# Editing a minibinder against a FixG immunoglobulin-like domain

The target was a FixG C-terminal immunoglobulin-like domain-containing protein from Nitrososphaerota, possibly a single domain of it.

Target sequence: MFGKKGLVFEKLKISNSKIDSDKFSTITLNLKNNEEKFDSITVITKTDDLNNQYLKIDKPSFQLPSLDFPNRNTGDHTITITPYNIPLNKMTFKITVEVFANNKLKSVLRKEFDLNVLKKPENKKT

The site spanned several strands and their adjoining loops, which the 70-residue minibinder met with its second and third helices.

Starting binder: NNLSFDELVAEAERVIGGNASSSEITSVMAQVQAYLERTKDPGERERLEELQPRLAKKYIEKGRADEAAQ

Backbone model:
Amino acid sequence: MFGKKGLVFEKLKISNSKIDSDKFSTITLNLKNNEEKFDSITVITKTDDLNNQYLKIDKPSFQLPSLDFPNRNTGDHTITITPYNIPLNKMTFKITVEVFANNKLKSVLRKEFDLNVLKKPENKKT
Amino acid sequence: NNLSFDELVAEAERVIGGNASSSEITSVMAQVQAYLERTKDPGERERLEELQPRLAKKYIEKGRADEAAQ
């Protein structure tokens, strides 16, 4: 019996870890099971409480299709992260992606990204 | 959805200039980012990179308008 149990990120990437404040970034994920079944798969994406007012996350919580057979995957799913009202010339956001499955309270997968945002200077003429 | 470059630009301009839902805007934003990851054409890159801040602005404005309507 050689199969791994559990759930893994087959794909997990952020498109741009450094952006201007007028741009956006995307996280792409794809989950794969080995032999264990996973249902009620929920993905939570968040940033720290202090800074959550400066990011718009399009899908902060969403469900994925069940993985009912060995060695299946969910396909690619994207989360779009858009900064706004950035109060500093440079801010770093910690983005946490957590995955829950099988109605368990503890996450089965967790990953953190840093997103660096540079405030674009306003072109004001005197 | 695997839109051609011309179709993607047309869709982006539509959502920027019109009545698109927040989910339509983010769908286009994701497709623009995906296209940028695969294109080797500098003209396509320049055009899509110009659209990105306009899409981001529209998405924020739509979110604020929707909150105000609640």
């Amino acid at each position: 019996m050689f199969g791994k149990k559990g759930l893994v990120f087959e794909k997990l990437k952020i498109s741009n870890s450094k952006i201007d404040s007028d741009k956006f970034s995307t996280i792409t994920l794809n989950l794969k099971n080995n032999e264990e079944k996973f249902d009620s798969i929920t993905v939570i994406t968040k940033t720290d409480d202090l800074n959550n007012q400066y990011l718009k996350i399009d899908k902060p919580s969403f469900q994925l299709p069940s993985l009912d057979f060995p060695n299946r995957n969910t396909g690619d799913h994207t989360i779009t992260i858009t900064p706004y009202n950035i109060p500093l010339n440079k801010m770093t956001f910690k983005i946490t992606v957590e995955v829950f499955a099988n109605n368990k309270l503890k996450s089965v997968l967790r990953k953190e990204f840093d997103l660096n945002v540079l405030k674009k200077p306003e072109n004001k003429k005197t | 959805n695997n839109l051609s470059f011309d179709e993607l630009v047309a869709e982006a301009e539509r959502v920027i200039g019109g009545n698109a839902s927040s989910s339509e805007i983010t769908s286009v934003m994701a497709q623009v980012q995906a296209y940028l990851e695969r294109t080797k054409d500098p003209g396509e890159r320049e055009r899509l990179e110009e659209l990105q801040p306009r899409l981001a602005k529209k998405y924020i404005e739509k979110g604020r308008a929707d909150e105000a309507a609640q």

The target offered an aromatic ring at F24, threonines including T80 and T82, and charges including K13, K56 and D58. All structures and changes in binding described here were computed, not measured.

## Helix 2 and the neighbouring face of helix 3

With Y35R introduced into helix 2, the binder's predicted affinity rose sharply. Neither tyrosine nor arginine kept a steady target contact, although binder T26 gained a hydrogen bond to target D58. The benefit was presumably indirect, perhaps through the helical bundle or its surface charge. Y35R was carried forward.

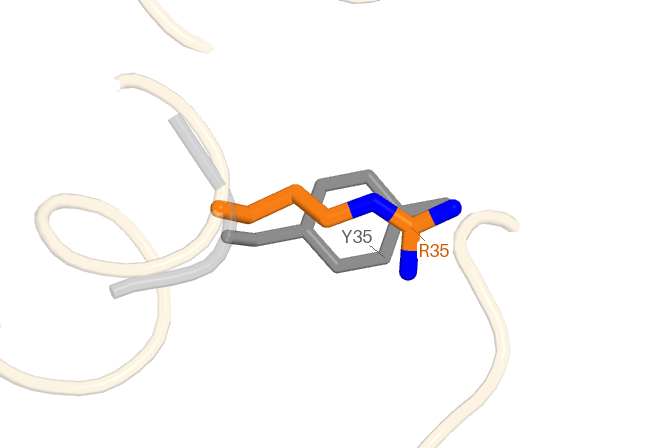
Binder edit Y35R, with no target residue near enough to draw; close-ups show old side chains gray, new ones orange and target residues blue. Each close-up shows one of several predicted models, with close polar atoms joined by dashes; the discussion ignores those that don't recur across predictions.

When M29T, Q52M and A56V were engineered in together, the target was predicted to find the binder a much looser partner, with no reliable pose. Binder M29 had rested on target F24 and T80, Q52 on target K23 and F24, and A56 had grazed target D22, K23, F24 and T82. Shortening the methionine may have uncovered F24, but no single edit could be blamed.

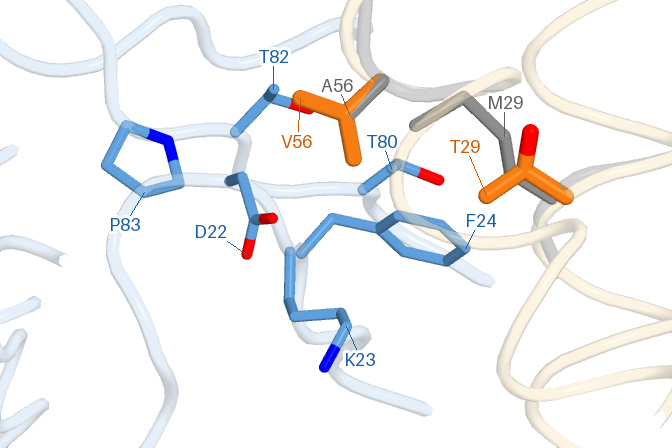
A56V and M29T overlaid on the earlier pose, near target D22, K23, F24, T80 and T82.

The computed annotation for M29F, A30L and E37R was strongly affinity-reducing, and the binding mode became uncertain. The first two edits added bulk where the binder met target F24, T80 and T78. The third turned a salt bridge with target K13 into a pairing of like charges. Crowding and repulsion were both plausible.

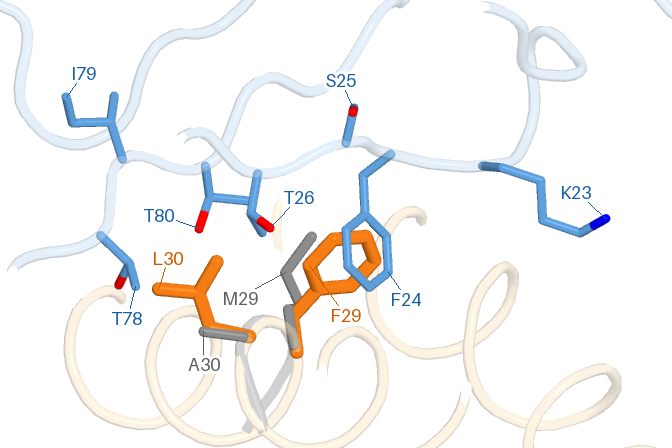
M29F and A30L overlaid on the earlier pose, near target F24, T26, T78 and T80.

## Helix 3 beside target T82

With Y59F alone, predicted affinity fell steeply and no dependable pose remained. The binder's tyrosine had lain against target K56, D58 and T82. The edit removed only a hydroxyl, for which no hydrogen bond to the target had been seen, so the contacts did not explain the loss.

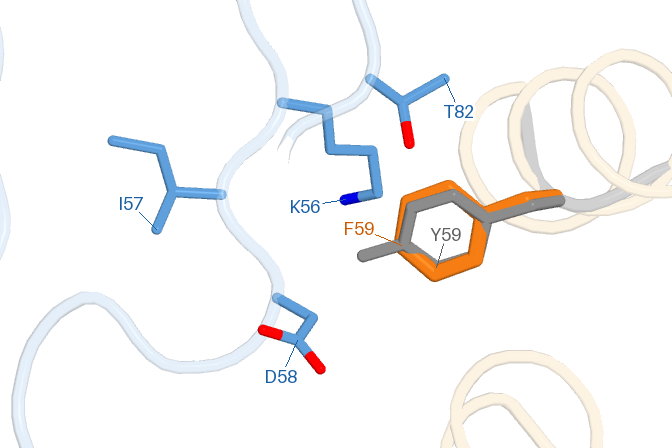
Y59F overlaid on the earlier pose, beside target K56, I57, D58 and T82.

Given A56S, the binder became a tighter partner in the model. Serine skimmed target D22, K23, F24 and T82 just as alanine had. A small hydroxyl may suit these partly polar surroundings, though no new bond appeared. The best design so far now carried Y35R and A56S.

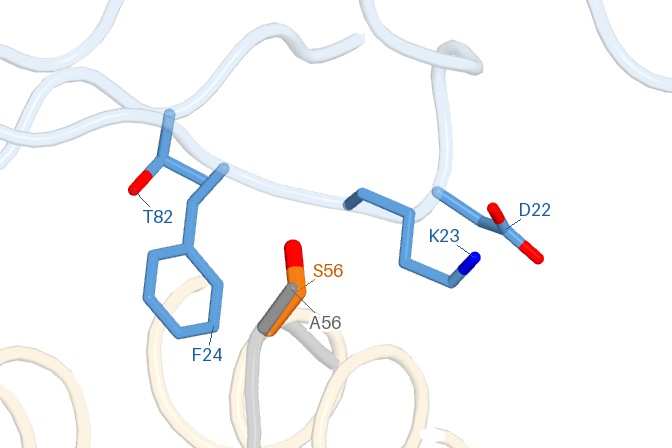
A56S beside target D22, K23, F24 and T82.

Y59F, tried on this new background, was annotated as strongly affinity-reducing in the prediction. The tyrosine had been touching target K56 and T82, and with phenylalanine the binder again could not be placed reliably. The nearby serine had not made the edit tolerable.

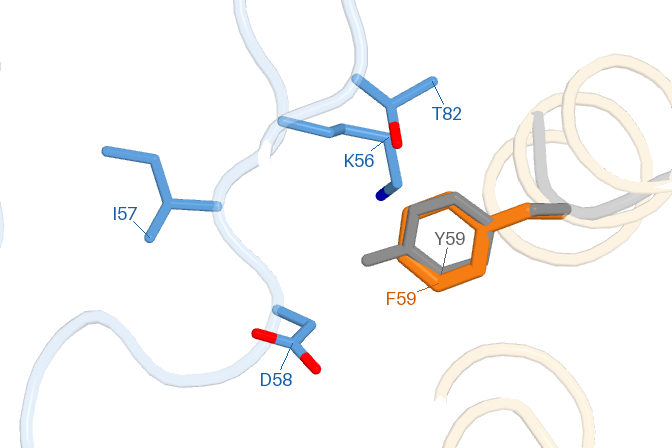
Y59F overlaid on the pose of the A56S design, beside target K56, D58 and T82.

## The packing faces of both helices

With M29L, A30R and Y59H introduced, modelled affinity dropped far below that of the best design so far, and the pose was unresolved. A branched chain replaced methionine against target F24 and T80, a long cation replaced alanine against target T78, and a smaller, more polar ring faced target K56 and T82. Any of these could have disturbed the fit.

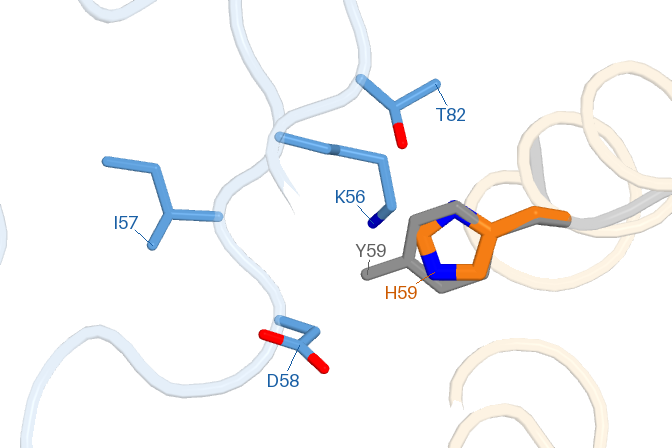
Y59H overlaid on the earlier pose, beside target K56, D58 and T82.

Engineering in Q52L, Y59F and I60V gave the target a far looser predicted partner, with no trustworthy placement. Leucine removed the binder's amide beside target K23 and F24, while valine shortened the side chain covering target K56, T82 and Y84. Since Y59F alone had done similar damage, the candidate said little about those two edits.

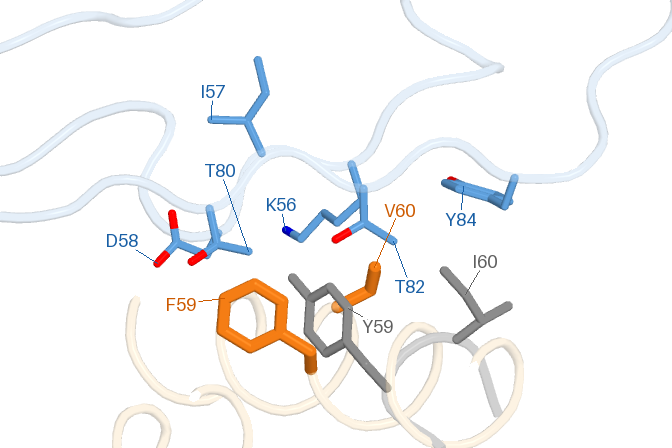
Y59F and I60V near target K56, D58, T80, T82 and Y84.

For E37A, S56Y and I60F, the predicted annotation was heavily affinity-reducing, and docking was uncertain. Alanine could not keep the salt bridge to target K13. The other edits placed large rings one helical turn apart near target T82, where there may have been too little room.

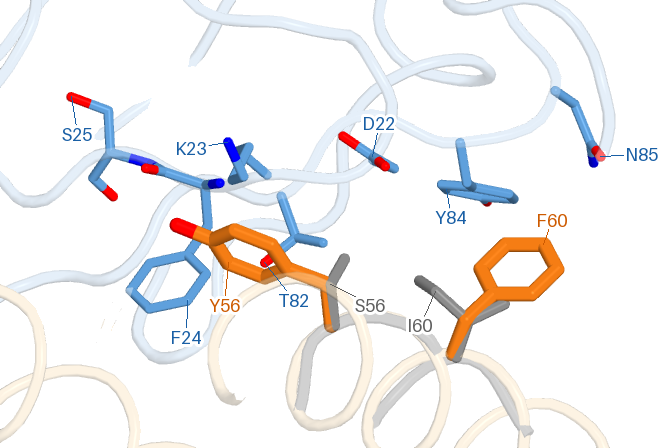
S56Y and I60F overlaid on the earlier pose, near target D22, F24, T82 and Y84.

## Helix 2 across the target's strands

With A30V, predicted affinity held about steady. Valine touched target T78 as alanine had, but binder T26 lost its hydrogen bond to target D58, M29 lost target T80, and Q52 lost target K23. A slightly larger nonpolar group seemed tolerable without offering a net gain, and alanine was kept.

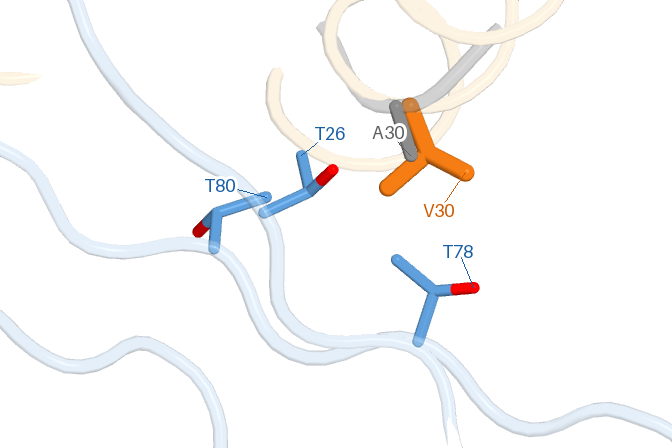
A30V beside target T26, T78 and T80.

Once T26H, Q33Y and Q52Y were built in, the binder was expected to be a much looser partner and had no settled pose. Binder T26 had hydrogen-bonded to target D58, Q33 had bonded to target N16 while touching S15 and T26, and Q52 had lain on target K23 and F24. Rings at all these positions may have held the helices off the surface.

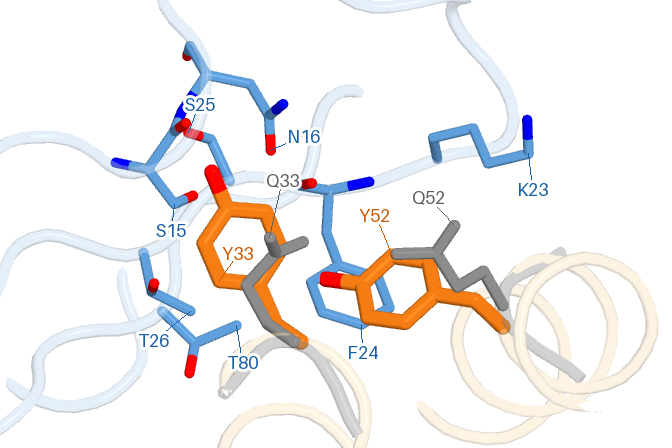
Q33Y and Q52Y overlaid on the earlier pose, near target S15, N16, K23, F24 and T26.

The computed annotation for A30N was strongly affinity-reducing. Asparagine kept the contact with target T78 and added hydrogen bonds to T78 and T80. Binder Y59 gained contact with target D58, while binder T26 lost its bond to that residue. Because valine had lost the same bond without a net penalty, a likelier cause was the cost of stripping water from an amide, which the new bonds may not have repaid.

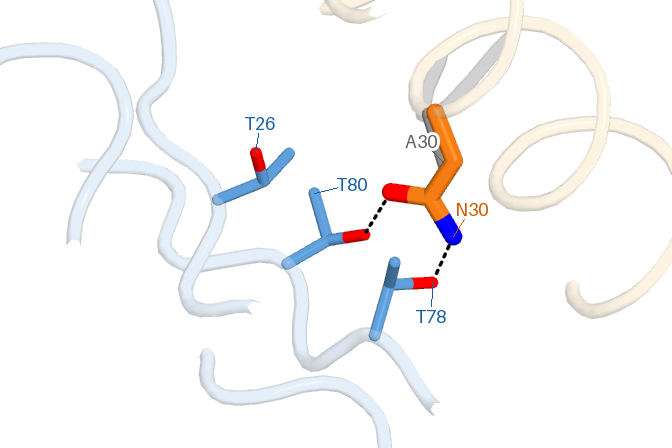
A30N beside target T26, T78 and T80.

## The contacts around target K13 and K56

With M29I, E37K and Y59W introduced, predicted affinity fell sharply and the binder had no convincing position. Isoleucine changed the shape presented to target F24 and T80, lysine set a positive charge opposite target K13, and tryptophan enlarged the ring against target K56 and T82. Their effects could not be separated.

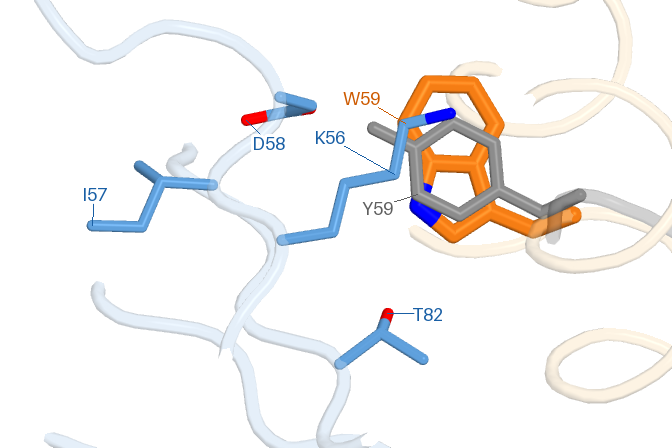
Y59W beside target K56, I57, D58 and T82.

Carrying E37I alone, the binder was modelled as a looser partner. The salt bridge to target K13 disappeared, and isoleucine only brushed target S15. Binder Q33 gained a hydrogen bond to S15, while binder T26 lost its bond to target D58. The result suggested that the negative charge was useful, consistent with the earlier candidates that had removed or reversed it.

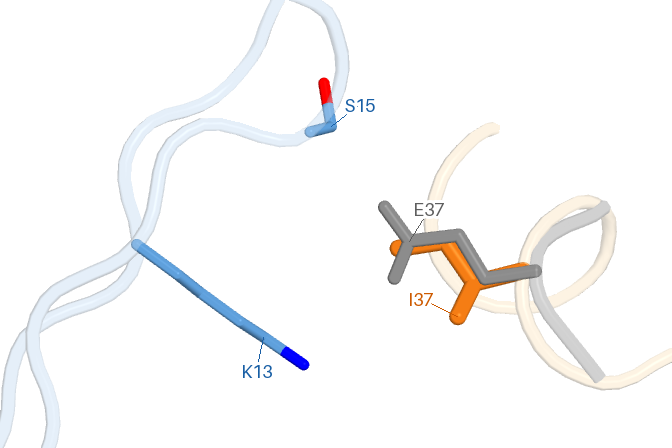
E37I beside target K13 and S15.

The predicted annotation for Q33L, Y59F and I60L was affinity-enhancing. Binder L33 gave up glutamine's contacts with target S15 and N16 and settled against F24, S25 and T26. F59 kept the tyrosine's contacts with target K56 and T82, and L60 held target T82 and Y84 but released K56. Binder A30 lost target T78, P53 lost target K23, and R64 lost its hydrogen bond to target N85.

Nonpolar packing around target F24 may have outweighed these losses, though no edit was isolated as the cause. Y59F, so costly alone, was accommodated in this company, and all three edits were carried forward.

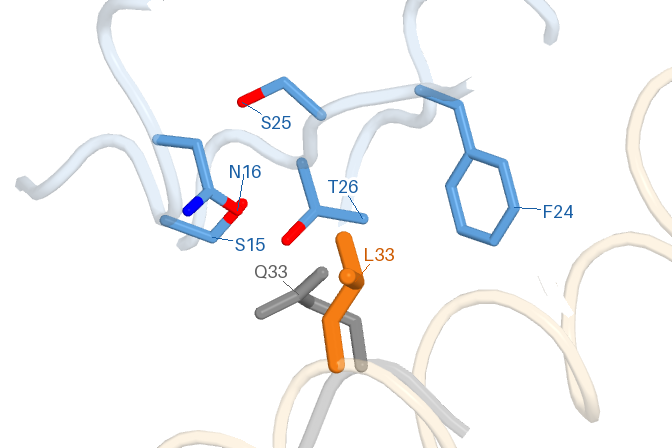
Q33L among target S15, N16, F24, S25 and T26.

With S22A, E61A and G63S added, predicted affinity rose. Binder positions 22 and 61 had no steady target contact before or after, whereas S63 made a hydrogen bond to target K56 that glycine had lacked. That bond may have helped, as may the alanines and the removal of glycine, which generally favor helices. All three were kept.

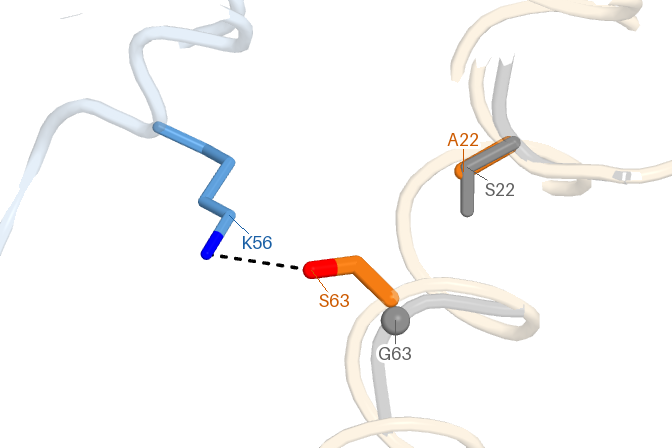
G63S and S22A, with target K56.

## What the target wants from a binder

The best design overall carried S22A, Q33L, Y35R, A56S, Y59F, I60L, E61A and G63S. It had a confidently modelled interface and was predicted to bind far better than the start.

Final binder: NNLSFDELVAEAERVIGGNASASEITSVMAQVLARLERTKDPGERERLEELQPRLSKKFLAKSRADEAAQ

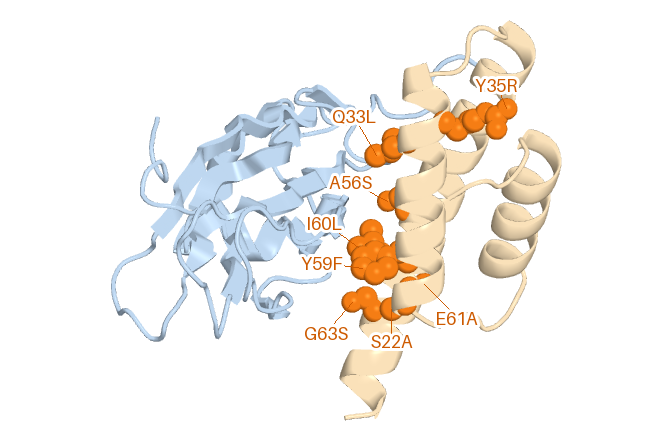
The final complex, with the target pale blue, the binder pale orange and side chains that differ from the start as orange spheres.

The predictions favored a largely nonpolar centre. Binder M29, L33 and L55, together with Q52, gathered around target F24. Binder F59 and L60 covered target T82, with L60 reaching Y84. Phenylalanine at 59 was favored only alongside the leucines at 33 and 60.

Around that centre, they favored polar partners for the target's charges. Binder E37 paired with target K13, E49 with K23 and E67 with K56, although only E37 was tested by editing. Binder T26 and S63 supplied hydrogen bonds to target D58 and K56, respectively. Small side chains suited binder positions 30 (alanine or valine) and 56 (serine), and arginine at 35 helped without a steady contact.

The predictions argued against asparagine at binder position 30, losing the acid at 37, and making Y59F alone. Replacing M29 or Q52, or adding large rings at the interface, was also disfavored, but only in combined edits, so those cautions were less certain.